# Fitting a helical minibinder to a peptidoglycan binding domain

The site on this peptidoglycan binding domain-containing protein from Pseudomonadota poses a mixed chemical problem. Its helices present small and aliphatic side chains interspersed with charges, so a binder must cover a nonpolar surface while accommodating acids and bases.

Target sequence: FHENTHLSPDIAAELCDTGVNMGPSVATKMLQRWLNVFNQKGMLYPDIVTDGGIGPRTINALRSYLKNRGRDGELVLVKALNCTQGERYLALAEKREANESFVYGWMKERVGL

Starting binder, 63 residues: SIIERMRELFGQKNPTDEELQELLEEFRRLHGISSEENGEFVFEIIKLLVDIYAELRADDDEQ

All structures and binding changes here are computational predictions rather than experimental observations.

At the start, binder helix 3 runs from target P24 across A12, L15 and C16 to L62 and K67. Helix 1 lies against target P9, and helix 2 reaches target V20. Every substitution is in the binder, and each mutant is compared with the working design, the best so far.

## F27Y, N38V, L48M

This mutant is predicted to boost binding. Binder V38 packs on target V20 and P24, which the polar asparagine only grazed, and the longer M48 reaches target L62 as well as I59. Binder Y27 trades target V20 for C16. Better nonpolar coverage may outweigh the loss of binder R7's salt bridge to target D10. All three substitutions enter the working design.

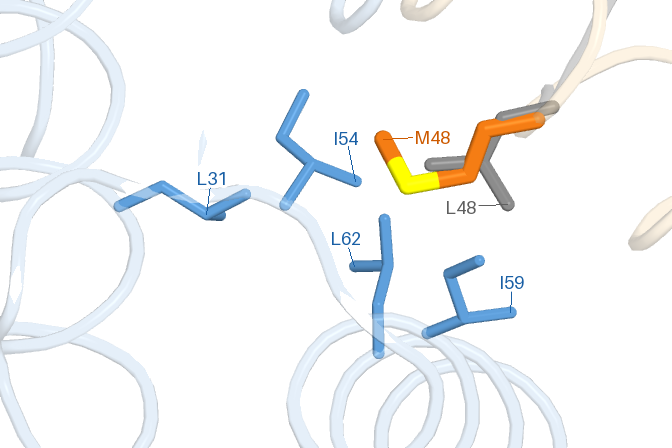
L48M near target I54, I59 and L62, with the old side chain gray, the new one orange and target residues blue. Dashes in these pictures mark polar contacts in a single prediction; the text follows the consensus of the predictions, so the two can differ.

## R7I, F10N, E55D, L56N

The mutant scores below the working design. Binder N10 gives up the ring's packing on target S8, P9 and A12, and N56 only brushes target L66 and K67. Binder D55 keeps the salt bridge to target R63, and I7 adds target L7. The two small amides probably leave nonpolar surface uncovered.

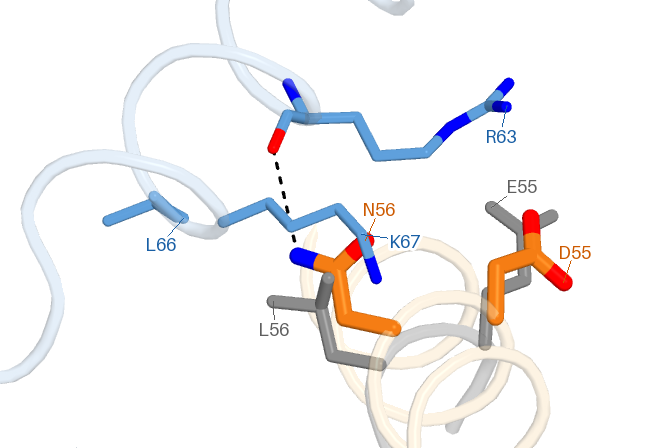
L56N and E55D beside target R63, L66 and K67.

## F10H, I33T, F41N

Together these are predicted to diminish binding sharply, leaving no reliable pose. Binder F41 had covered target L15, G19, P24, A27 and I54, while binder I33 covered target V20. All three replacements are more polar, so hydrophobic contact is probably lost in several places.

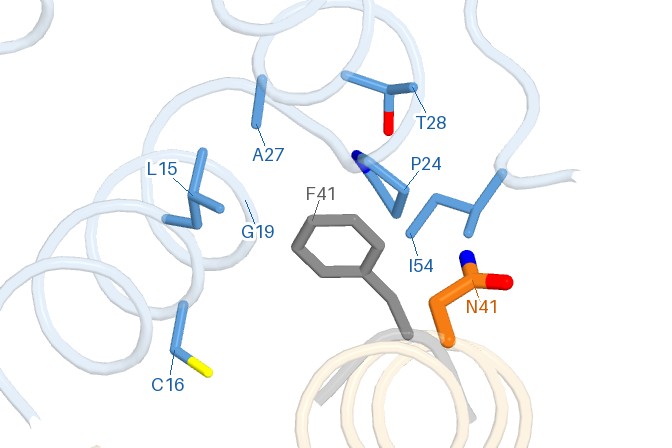
F41N overlaid on the earlier pose, among target L15, G19, P24, A27 and I54.

## R7A, V38M, M48I, L49Y

This combination scores below the working design. The shorter, branched I48 of the binder loses target L62. Binder Y49 keeps leucine's partners, target I11, A12 and L62, but may crowd them, since packing is lost elsewhere along helix 3.

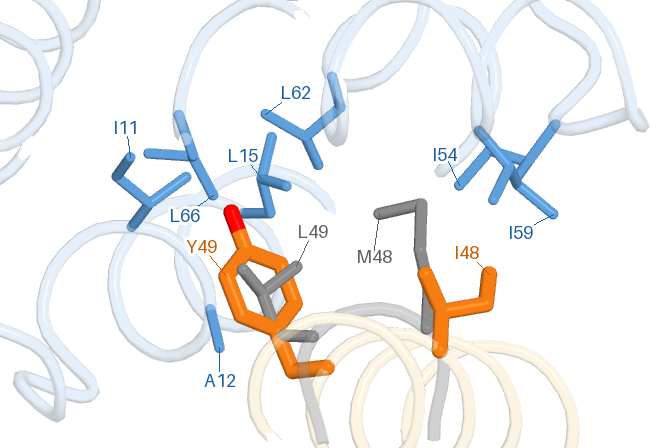
L49Y and M48I near target I11, A12, I59 and L62.

## I45V, E55R, L56Y

Predicted binding is essentially unchanged. Binder V45 loses target I54, which binder M48 picks up. Binder R55 replaces a salt bridge with a like charge beside target R63, and Y56 finds no steady partner. The contacts do not explain why this costs so little.

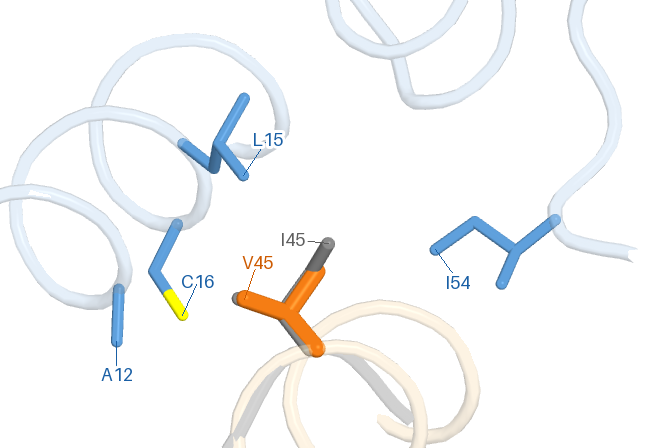
I45V with target A12, L15, C16 and I54.

## F10Y, V42S, L49K

The mutant scores far below the working design and has no dependable pose. Binder K49 brings a charge to where leucine met target I11, A12 and L62, and S42 puts a hydroxyl where valine met target C16. Burying either could be costly, and F10Y may contribute too.

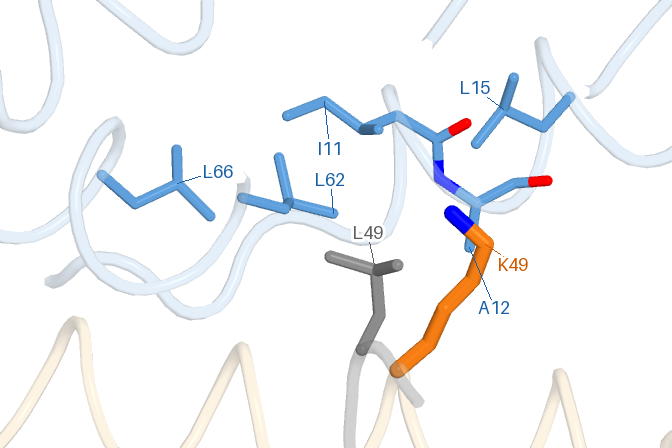
L49K overlaid on the earlier pose, near target I11, A12 and L62.

## R7A, G11E, E37R, Y53K

These score level with the working design. Binder K53 keeps target L7 but loses tyrosine's packing on L66 and hydrogen bonds to E74 and the S8 backbone. Binder A7 and R37 still touch target P9 and P24, respectively. The tyrosine's hydrogen bonds appear dispensable here.

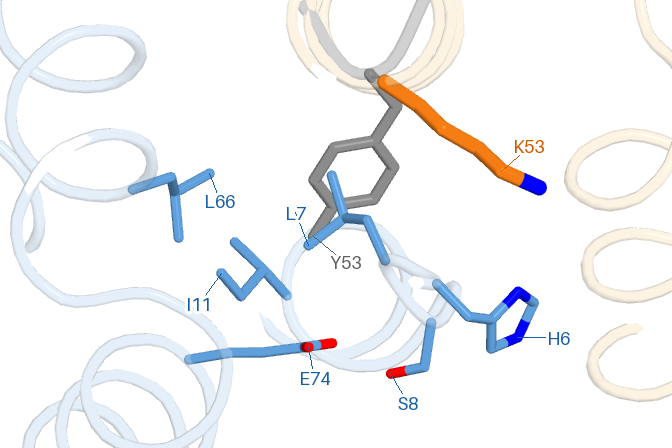
Y53K near target L7, S8, L66 and E74.

## M6Y, V42F, E44L

A large drop in binding is predicted. Binder Y6 merely skims target P9, which methionine packed against, while F42 still meets only target C16. Binder L44 gains packing on target I54, but binder F10 and Y27 lose target A12 and C16, respectively. The new rings may hold their neighbors off the surface.

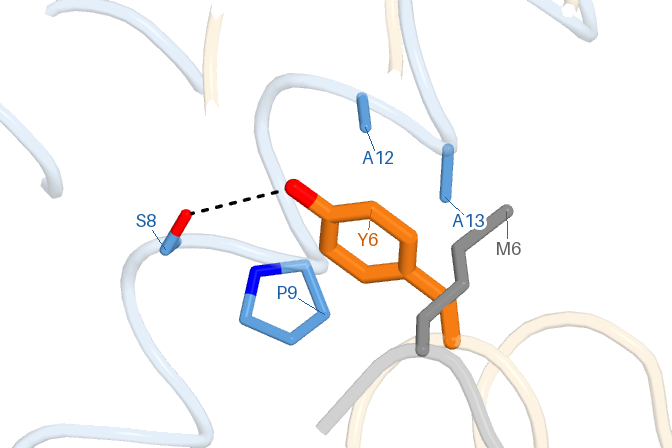
M6Y beside target P9, A12 and A13.

## I3A, F10K, F41M, R57K

This mutant scores far below the working design, with no trustworthy pose. Binder positions 3 and 57 had little contact to lose, so suspicion falls on the two phenylalanines. Lysine is a poor cover for target P9 and A12, and flexible methionine may not replace a flat ring over target G19.

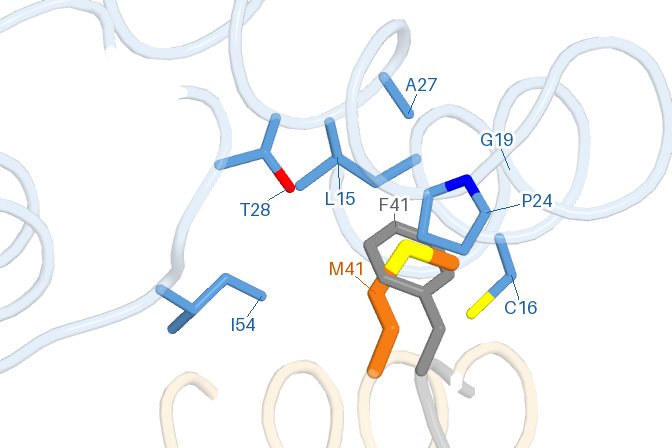
F41M among target L15, G19, P24, A27 and I54.

## G11N, L49R, E55I

These are predicted to diminish binding greatly, and no pose is assigned with confidence. Binder R49 puts a charge where target I11, A12 and L62 met leucine, and I55 cannot pair with target R63. The charge is the likelier problem, since a mutant lacking that salt bridge has already held level.

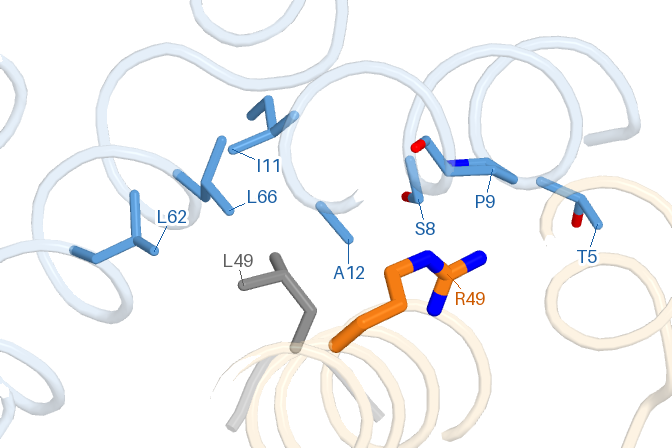
L49R near target I11, A12 and L62.

## R7L, F41Y, I52F

The mutant scores far below the working design, and its pose shifts. Binder Y41 hydrogen-bonds to the target L15 backbone but loses A27 and I54. Binder F52 leaves target I59 and L62 for L66 and K67, and binder F10 loses target P9 and A12. The added hydroxyl or the bulk at 52 may unseat helix 3.

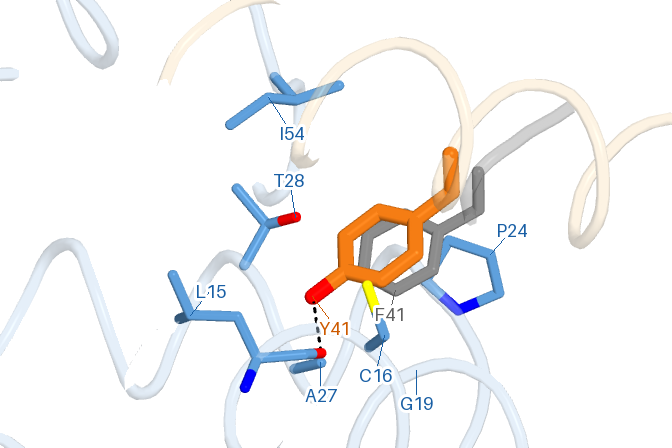
F41Y with target L15, G19, P24, A27 and I54.

## E4D, H31R, E44Q

This set is predicted to boost binding. Where histidine had no steady contact, binder R31 forms a salt bridge with target D17, hydrogen-bonds to N21 and packs on V20. Arginine's long stem and charged tip suit this mixed patch. Binder D4 and Q44 add no contacts, making R31 the likely source of the gain. All three are carried forward.

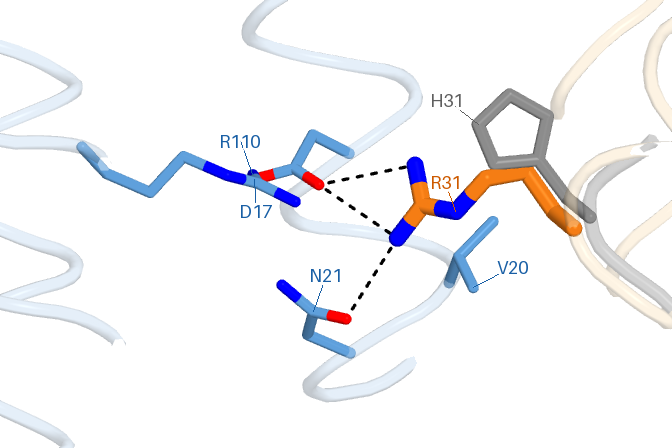
H31R with target D17, V20 and N21.

## I3L, V38N, Y53M

The result scores below the working design. Binder L3 gains packing on target P9 and D10, while M53 rests on target H6 and S8 without tyrosine's hydrogen bonds. Binder N38 loosens the hold on target V20 and P24, and binder R31 also loses target V20, suggesting that this patch suffers.

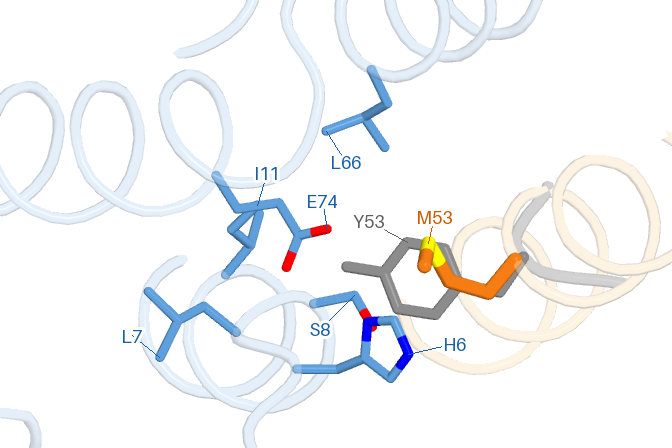
Y53M near target H6, L7, S8 and E74.

## F10Y, E37D, L49K, D59T

These are predicted to diminish binding. Binder K49 finds salt bridges to target D10 and E74 but loses L62. Binder Y10 leaves target P9 and A12 to hydrogen-bond with D10, and D37 slips from target P24. The new polar contacts apparently do not repay the lost packing.

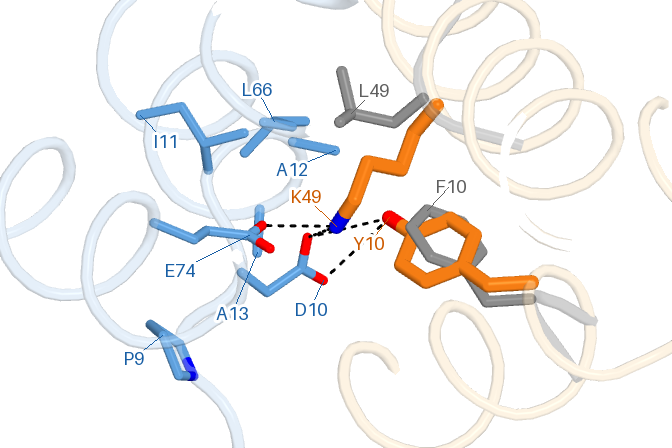
L49K and F10Y near target P9, D10, I11, A12 and E74.

## I3L, F43Y, Y53M, D59E

This mutant scores above the working design. Binder E59, one methylene longer than aspartate, forms a salt bridge with target K67. Binder L3 packs on target P9 and D10, M53 meets target F1, H6 and S8, and binder R7 pairs with target D10. Binder Y43 has no steady contact. Since I3L and Y53M lost ground alongside V38N, keeping V38 or adding E59 plausibly makes the difference. All four join the working design.

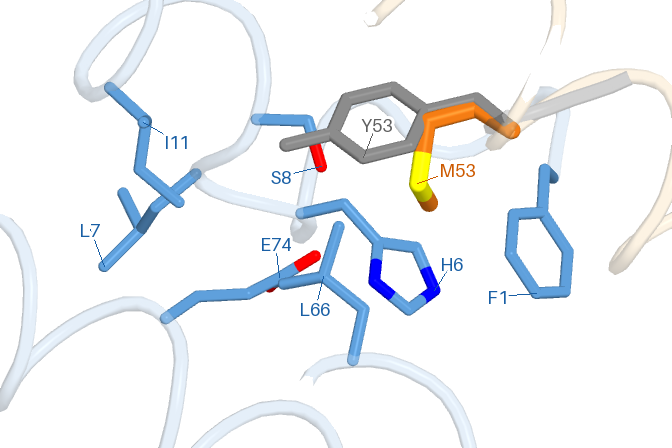
Y53M with target F1, H6, L7 and S8.

## F10M, R31L, M48F, R57N

The combination is predicted to diminish binding substantially. Binder L31 retains target V20 but cannot pair with D17 or N21, and F48 trades target L62 for I54. Binder M10 keeps target S8 and P9, and N57 gains a hydrogen bond to the target L7 backbone. Losing arginine's polar contacts is a likely cost.

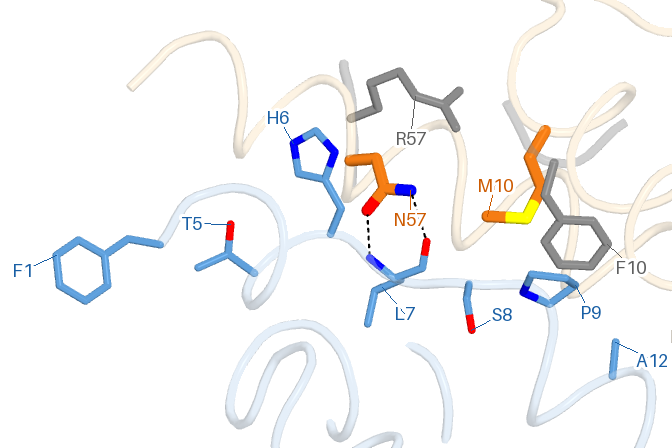
F10M and R57N near target H6, L7, S8 and P9.

## V38Q, K47R, L49F, M53Y

No appreciable change in binding is predicted. Binder F49 keeps leucine's partners and adds target L15, suggesting room for a nonpolar ring. Binder Q38 loses target P24 but hydrogen-bonds to the V20 backbone, and Y53 bonds to the target S8 backbone. These gains may offset the loss of binder R7's salt bridge. The working design stays.

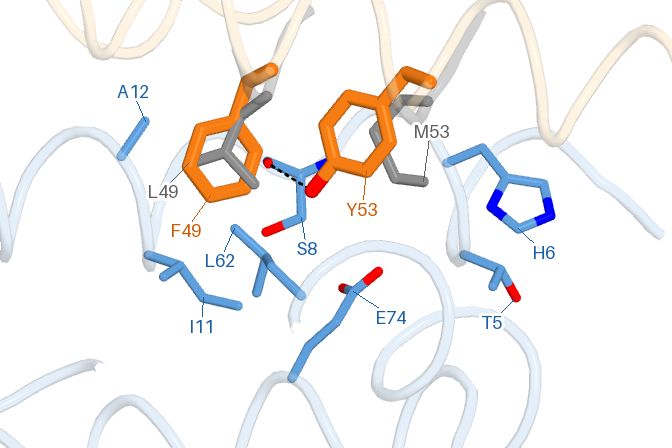
L49F and M53Y near target H6, S8, I11, A12 and L62.

## M53F, E55I, R57Q, E59R

This mutant scores below the working design. Binder I55 and R59 forfeit the salt bridges to target R63 and K67, and F53 exchanges target F1 and H6 for L7. Removing both acids from a basic patch is a plausible cause, though binder R7's salt bridge also goes.

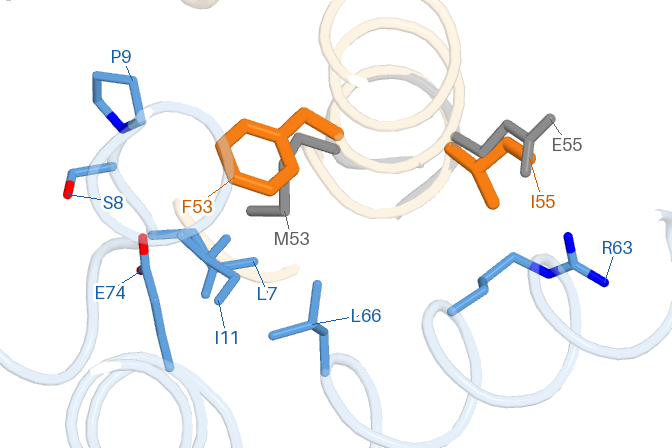
M53F and E55I near target L7, S8 and R63.

## L3G, I52L, L56I, R57W

These are predicted to diminish binding. Binder L52 and I56 keep their partners, and W57 adds packing on target H6, L66, G70 and E74. However, binder G3 loses target P9 and D10, and binder E59 no longer pairs with target K67. Glycine may also weaken helix 1.

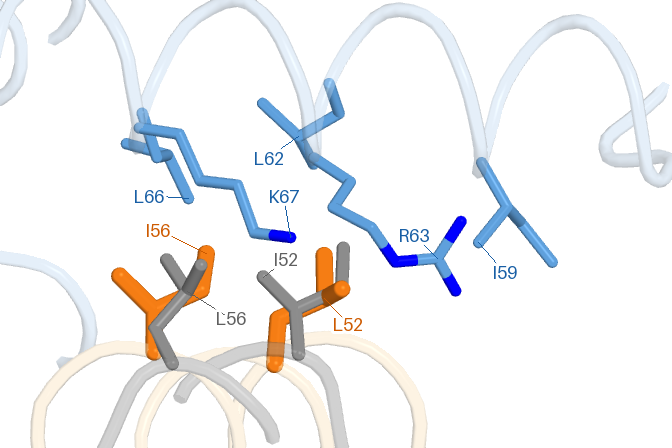
I52L and L56I with target L62, R63, L66 and K67.

## The final design

The best design is the one reached with I3L, F43Y, Y53M and D59E, which also carries F27Y, N38V, L48M, E4D, H31R and E44Q. It scores far above the start and has a confidently predicted interface.

Final sequence: SILDRMRELFGQKNPTDEELQELLEEYRRLRGISSEEVGEFVYQIIKMLVDIMAELRAEDDEQ

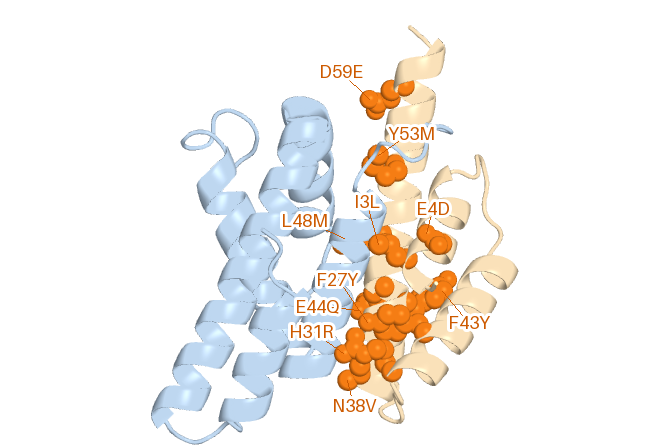
The final complex, with the target pale blue, the binder pale orange and side chains that differ from the start as orange spheres.

## What this target wants

Substitutions always come in groups, so preferences at single positions are inferred. The predictions favor a continuous nonpolar face on binder helix 3: phenylalanine at 41 over target G19, P24 and A27, compact aliphatic residues at 38, 42, 45 and 52, methionine at 48, and leucine or phenylalanine at 49 against target I11, A12 and L62. On binder helix 1, they favor phenylalanine at 10 over target P9. Every mutant replacing binder F10 or F41 scores lower.

Around that core, the predictions favor long charged side chains: binder R31 for target D17 and N21, and binder E59 for target K67. Binder positions 7, 37, 53 and 55 appear more forgiving. They disfavor charge at binder position 49, small polar residues on the nonpolar face, rings at 6, 42 or 52, and hydrogen bonds gained at the expense of core packing.